# Side chains at the interface of a minibinder and a RidA family protein

The starting design was a helical minibinder of 78 residues that laid its second and third helices against a RidA family protein. All structures and binding outcomes described here were predicted by computer, and none was measured.

Target sequence: MPKQHLNPSGMHTPTGYSHIVKAGDTIYVAGQVAVAPDGSVVGEGNAAAQAEQIYQNLQNALASVGAKLSDIVKTTTYILNPDDVGAVRESRLKYLNDNPPTSTLLIISRLARPEFLMEVEAIAYVG

Starting binder sequence: DEEFFRAFEKELEGMNLSQLQALYKRLFGQFYAVSKEWVKRGYESKELRAQAKFINRQLVMTKKQIRIVKAELAAANQ

Computed backbone of the complex, before any changes:
């Protein structure tokens, strides 16, 4: 089966990218930020609140191709403030605790919009 | 609701670190419950979105006060 490019209807409309690409048994999920399906930013000023929305967005994206959060094998997490490492840890324990995926955590200078305190991209495998 | 937040700020200023941390945990539980229900309703409830935003502002204010109190305690221990 060739690659499938999907923009699930329950997610915000991306510009210049796909939310999800399934290439055989491997699923690539674009970096998710705390934007709800109606386009609003959830949890302004609050990385823990943003993490909740981010994991809902990941779950919705994966569900569109029949996958679950437990199918994630790799995450990369980007935060702006080292004080938010606790929020990253708590969200991973809540959403990814069963057979936790490989992980990279980076502290970076900026994300695409100033409201975003966190972004998470993921690779899943369903084979 | 600016009157509420002005009173809330004064209330926070009267709390010690333990009280602030307990309040933050309780507020986050409330935020989580409201956010779950908003998701269950397909993000269609304006009331739930407004509640989540209201509680989130309380969370941000509480965390700011926690940072202030921690800095004061650190200075007092010098």
């Amino acid at each position: 089966m060739p690659k499938q490019h999907l923009n699930p209807s329950g997610m915000h409309t991306p510009t210049g990218y796909s939310h999800i690409v399934k290439a055989g048994d491997t699923i690539y999920v674009a970096g998710q930020v705390a934007v709800a399906p109606d386009g609003s930013v959830v949890g302004e000023g609050n990385a823990a609140a943003q993490a909740e929305q981010i994991y809902q967005n990941l779950q919705n994206a994966l569900a569109s191709v029949g996958a679950k959060l437990s199918d994630i094998v790799k995450t990369t997490t980007y935060i702006l403030n080292p004080d938010d490492v606790g929020a990253v840890r708590e969200s991973r324990l809540k959403y990814l605790n069963d057979n936790p995926p490989t992980s990279t955590l980076l502290i970076i200078s900026r994300l695409a919009r100033p409201e975003f305190l966190m972004e998470v991209e993921a690779i899943a495998y369903v084979g | 609701d600016e009157e509420f937040f002005r009173a809330f700020e004064k209330e926070l200023e009267g709390m010690n670190l333990s009280q602030l941390q307990a309040l933050y945990k309780r507020l986050f539980g409330q935020f989580y419950a409201v956010s779950k229900e908003w998701v269950k309703r397909g993000y269609e409830s304006k009331e739930l979105r407004a509640q989540a935003k209201f509680i989130n502002r309380q969370l941000v204010m509480t965390k700011k006060q926690i940072r202030i109190v921690k800095a004061e305690l650190a200075a007092a221990n010098q």

Binder helix 2 supplied most of the packing. Its F28 lay against target A48 and E52, F31 against target A49, and Y32 against target E52 and K94. Farther along, W38 covered target A36 and V42, and V39 met target Q56. In the binder's connecting loop, Y43 rested on target A36 and P37 and hydrogen bonded to target Q53.

Binder helix 3 followed a target loop. Its R49 formed a salt bridge with target D38, N56 hydrogen bonded to target N46 and the backbone of target E44, and V60 sat on target G45.

## Across the binding face

Round 1 made the replacement F31M in binder helix 2, where the phenylalanine ring had rested on target A49. The variant came out behind the starting design in the prediction, and it could not be placed reliably on the target. Alanine offers a small nonpolar surface, which a flexible methionine may cover less well than a rigid ring.

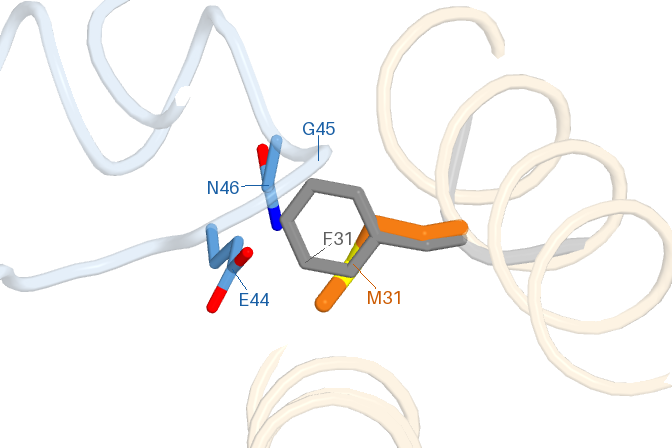
F31M near target E44, G45 and N46, with the old binder laid onto the new pose, the old side chain gray, the new one orange and target residues blue. Here and below, any dashes link polar atoms that lie close in one sampled model; the text goes by what most predictions agree on, which may be fewer bonds.

Round 2 tested R49Y, exchanging the helix 3 arginine that paired with target D38. The predicted effect was negative. No dependable binding arrangement emerged, but tyrosine carries no positive charge, so the loss of a partner for the aspartate is a plausible cause.

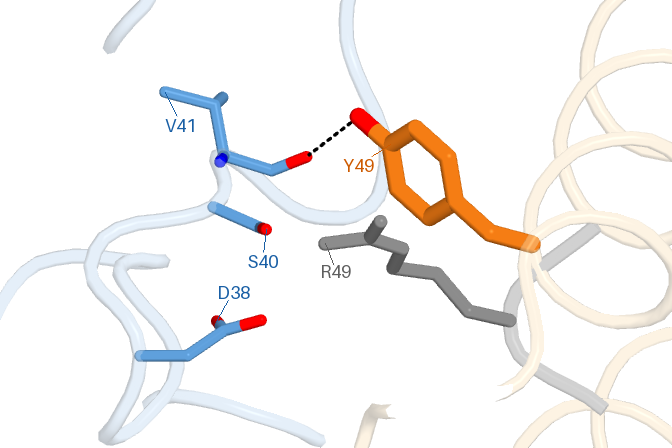
R49Y beside target D38, S40 and V41.

In round 3, Y43K put lysine in the binder loop, where tyrosine had touched target A36, P37 and Q53. This design came out behind in the prediction, and its position on the target was uncertain. A mobile, charged chain may have been a poor substitute for a neutral group that both packed and hydrogen bonded.

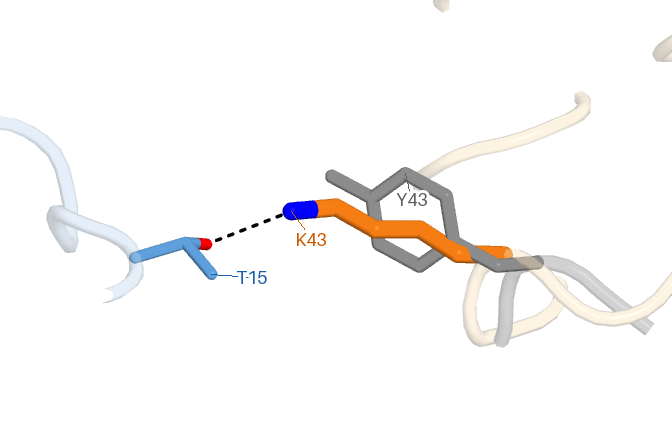
Y43K near target T15, with the old binder laid onto the new pose.

Round 4 introduced L59R at a helix 3 leucine that only grazed target N46. The replacement had a negative predicted effect and left the docking unresolved. So slight an original contact does little to explain the result.

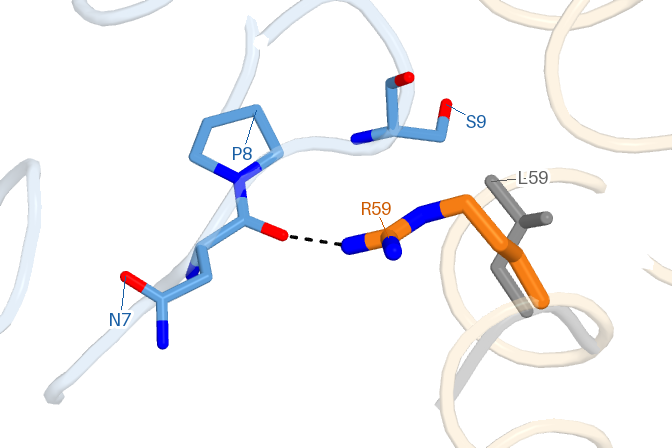
L59R near target N7, P8 and S9, with the old binder superposed on the new pose.

Round 5 shortened a helix 2 side chain with Y24V; the tyrosine had just reached target N46. The variant fell behind in the prediction, again without a trustworthy placement. Valine has less reach and, being branched close to the backbone, is less suited to a helix, and either property could have mattered. The starting design remained the incumbent, the best design so far.

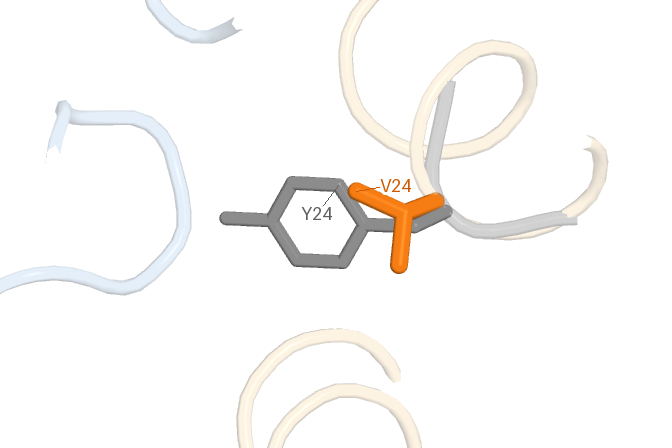
Y24V with the old binder laid onto the new pose and no target residue close enough to draw.

## The surface around target A49

Round 6 enlarged the binder ring that lay on target A49, through F31W. The predicted effect was large and positive, and this variant became the incumbent. W31 kept the contact with target A49 and extended to target E52, probably because the broader indole could span both the alanine and the nonpolar stem of the glutamate. The gain came even though binder R49 lost its salt bridge to target D38.

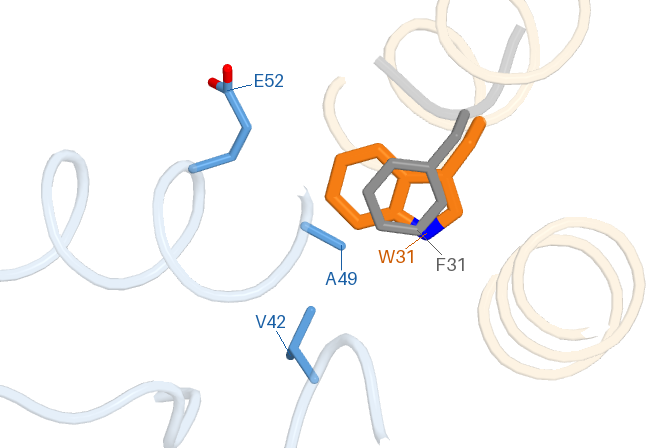
F31W with target V42, A49 and E52.

Round 7 applied W31V to that same tryptophan, now lying across target A49 and E52. The design came out far behind the incumbent in the prediction and had no well-defined pose. Taken together, the variants at binder position 31 suggest a need for broad aromatic surface, since neither valine nor methionine sufficed despite being hydrophobic.

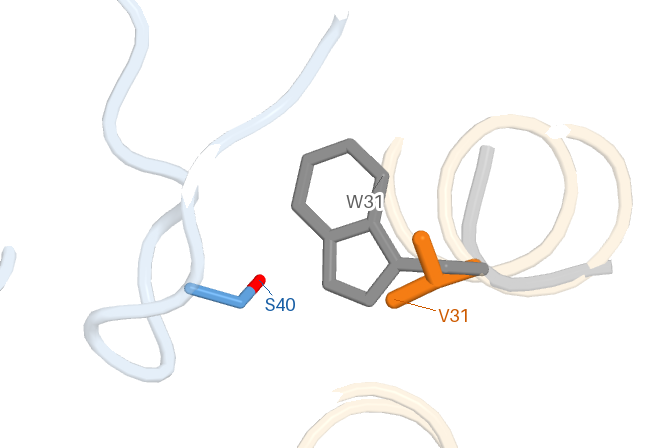
W31V near target S40, with the old binder superposed on the new pose.

## The target loop from D38 to N46

Round 8 made the replacement R49K. In the incumbent, this binder arginine only skimmed target S40, V41 and V42. The lysine variant came out ahead in the prediction and was carried forward. K49 restored the salt bridge to target D38, perhaps because its shorter chain fitted the gap better with W31 present. Binder R67 also gained a salt bridge to target D84, so the benefit may not have been wholly local.

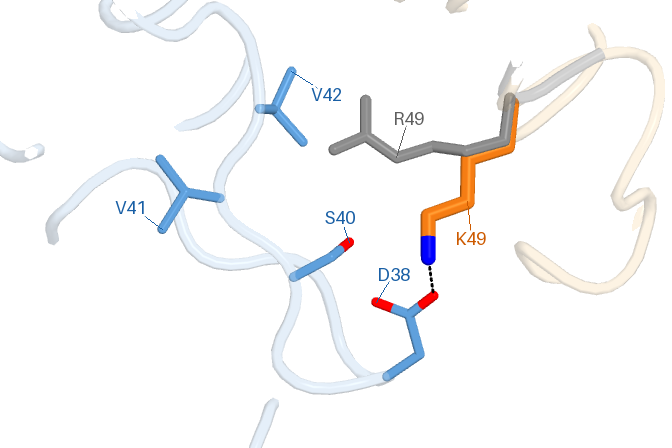
R49K with target D38, S40, V41 and V42.

In round 9, N56Q lengthened a binder amide by one methylene group. The asparagine had nestled against target G43 while hydrogen bonding to target N46 and the backbone of target E44. The predicted effect was strongly negative, and no reliable complex was obtained. Hydrogen bonds to a backbone allow little freedom in distance or angle, so glutamine probably carried the same chemistry to an unsuitable position.

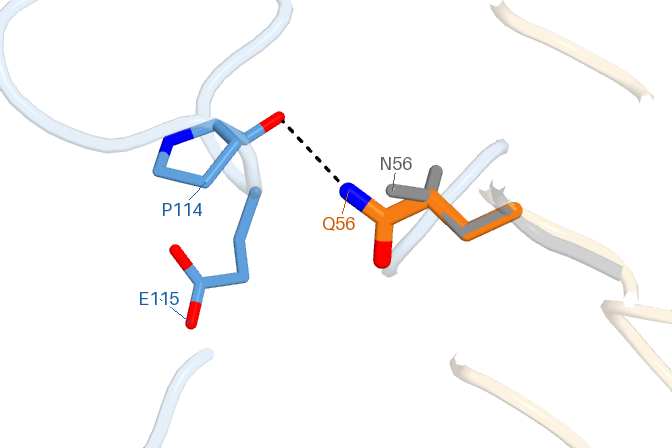
N56Q near target P114 and E115, with the old binder laid onto the new pose.

## Along binder helix 2

Round 10 tried Y24W, where the binder tyrosine made only glancing contact with target N46 and A48. The predicted effect was positive, and W24 joined W31 and K49 in the incumbent. The tryptophan packed against target A48. Its larger ring apparently closed a gap that tyrosine left open, a reading consistent with the earlier setback for valine.

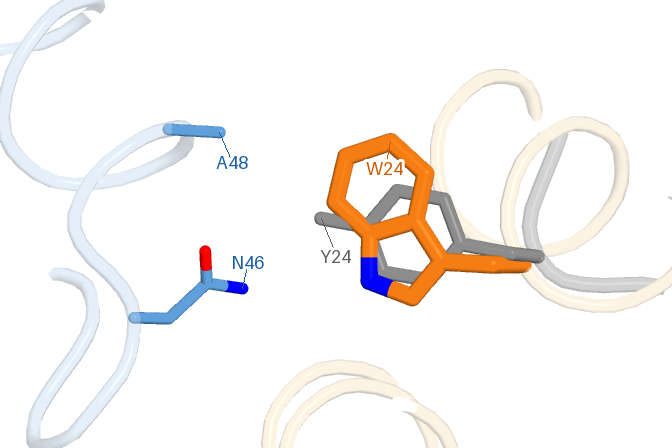
Y24W beside target N46 and A48.

Round 11 examined Y32L. By this stage the binder tyrosine lay against target E52 and K94 and also hydrogen bonded to that lysine. The variant came out about level in the prediction and was not adopted. Leucine retained only the packing on target E52, which suggests that the contacts with target K94 contributed little.

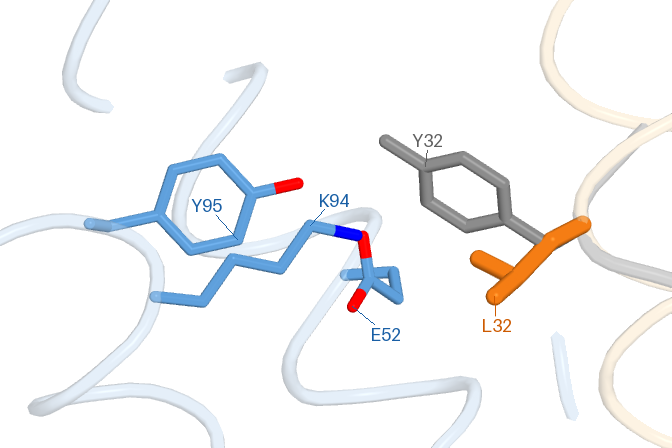
Y32L with target E52, K94 and Y95.

With V39H, round 12 placed a polar ring where binder valine had touched target Q56. The predicted effect was neutral, so valine stayed. Histidine kept the packing and added a hydrogen bond to the same glutamine. Polar groups must give up bonds to water in order to pair, which may be why the addition brought no net gain.

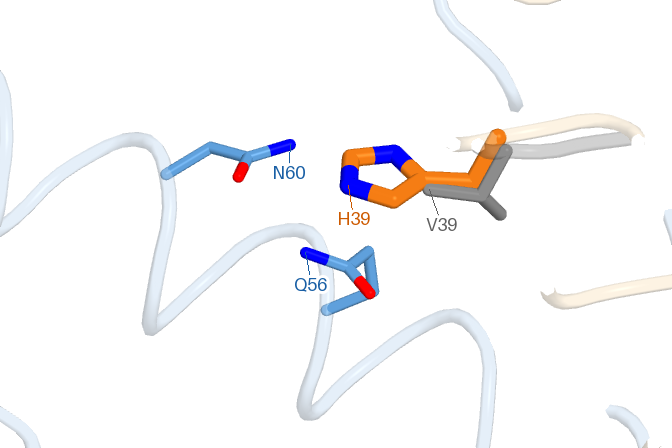
V39H with target Q56 and N60.

Round 13 used K40A to trim a binder lysine that had no persistent contact with the target. The prediction was essentially unchanged, and the incumbent stood. Alanine made no lasting contact either, as expected of a position outside the interface.

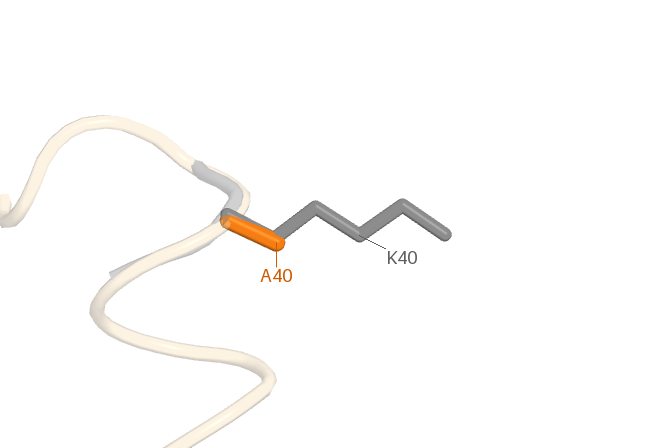
K40A, with no target residue near enough to draw.

## The charged edge at target D38

Round 14 made the replacement K49Y at the binder lysine that paired with target D38. The variant came out behind in the prediction, and lysine was retained. Tyrosine settled against target S40 and the salt bridge disappeared. Binder V39 also lost its packing on target Q56, and binder Y43 its hydrogen bond to target Q53. Tyrosine had now trailed both arginine and lysine here, pointing to a preference for positive charge.

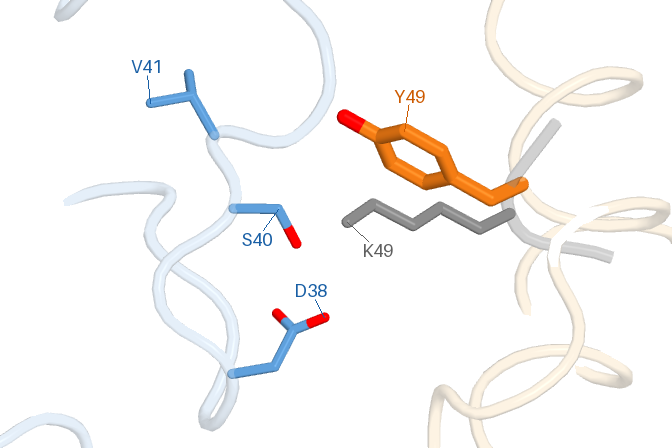
K49Y beside target D38, S40 and V41.

## Around target E52, Q53 and Q56

Round 15 introduced S35F in binder helix 2, where the small serine had made no steady contact. This design came out ahead in the prediction and became the incumbent. F35 reached target V42, E52, Q53 and Q56, apparently filling vacant space between the target's loop and helix. Nearby, binder Y43 gained packing on target Q53, while binder V39 gave up its contact with target Q56.

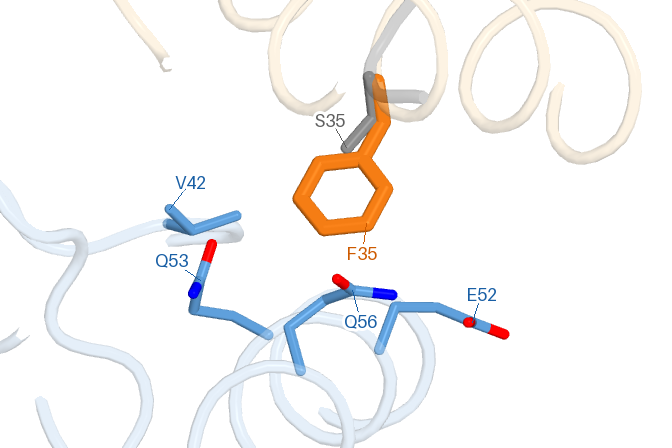
S35F among target V42, E52, Q53 and Q56.

Round 16 tested Y43Q at the binder loop tyrosine, which lay on target A36, P37 and Q53 and hydrogen bonded to the last of these. The two designs were about even in the prediction, so tyrosine remained. Glutamine preserved the packing on target P37 and the bond to target Q53. Binder V39 also regained target Q56, and binder K49 added a hydrogen bond to target S40. A neutral hydrogen-bonding group may therefore be enough here, although the unfavorable lysine was tested in an earlier background.

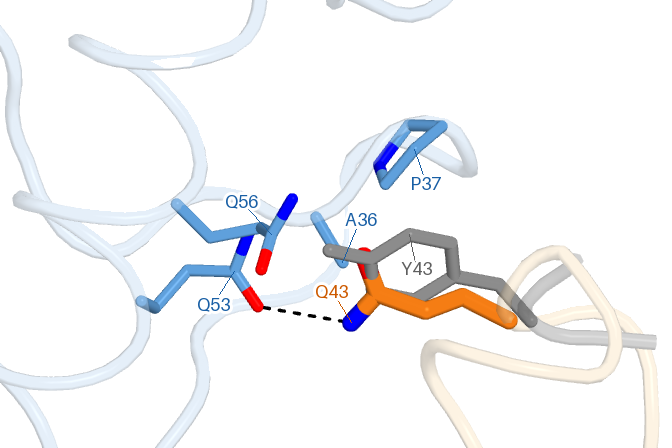
Y43Q with target A36, P37, Q53 and Q56.

In round 17, Y32F removed the hydroxyl from the binder ring that touched target E52 and K94 and hydrogen bonded to the latter. The predicted effect was negligible, and the incumbent was kept. Phenylalanine packed against both residues without the hydrogen bond. As with leucine, that bond appeared dispensable.

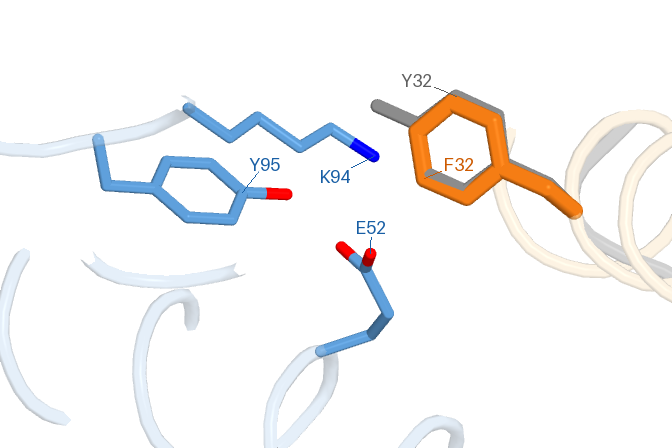
Y32F beside target E52, K94 and Y95.

Round 18 made the replacement F35I at the binder ring seated among target V42, E52, Q53 and Q56. Its predicted effect was negative. Isoleucine merely brushed target V42, and binder Y43 lost both its packing and its hydrogen bond with target Q53. A new contact between binder W38 and target D38 did not compensate. Like serine, isoleucine was probably too short to fill the space.

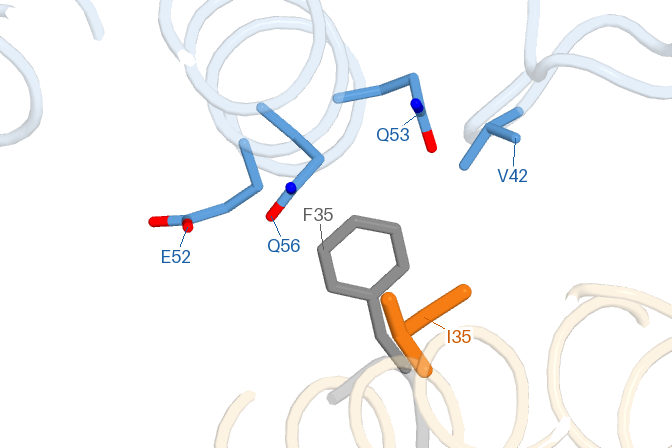
F35I among target V42, E52, Q53 and Q56.

## The assembled interface

The best design of the series carried Y24W/F31W/S35F/R49K. It came out far ahead of the starting design in the prediction, and its interface was modelled with confidence.

Final binder sequence: DEEFFRAFEKELEGMNLSQLQALWKRLFGQWYAVFKEWVKRGYESKELKAQAKFINRQLVMTKKQIRIVKAELAAANQ

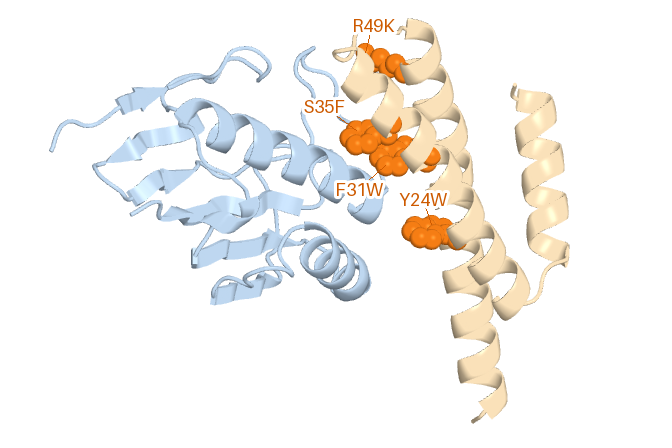
The whole final complex, with the target pale blue, the binder pale orange and the side chains that differ from the start as orange spheres.

The predictions favored a row of large aromatic side chains on binder helix 2: tryptophan at 24 against target A48, tryptophan at 31 across target V42, A49 and E52, and phenylalanine at 35 between target V42 and the helix bearing Q53. On binder helix 3, they favored a positive charge at 49, preferably lysine, facing target D38, and the short amide of asparagine at 56 against target G43, E44 and N46. Binder F28, W38 and V60 completed the packing but were never varied.

Other binder positions were more tolerant. Position 32 accepted leucine or phenylalanine, 39 accepted histidine, 40 accepted alanine and 43 accepted glutamine, all without a predicted gain. The choices to avoid, according to the predictions, were smaller nonaromatic side chains at binder positions 24, 31 and 35, lysine at 43, tyrosine at 49, a longer amide at 56 and arginine at 59.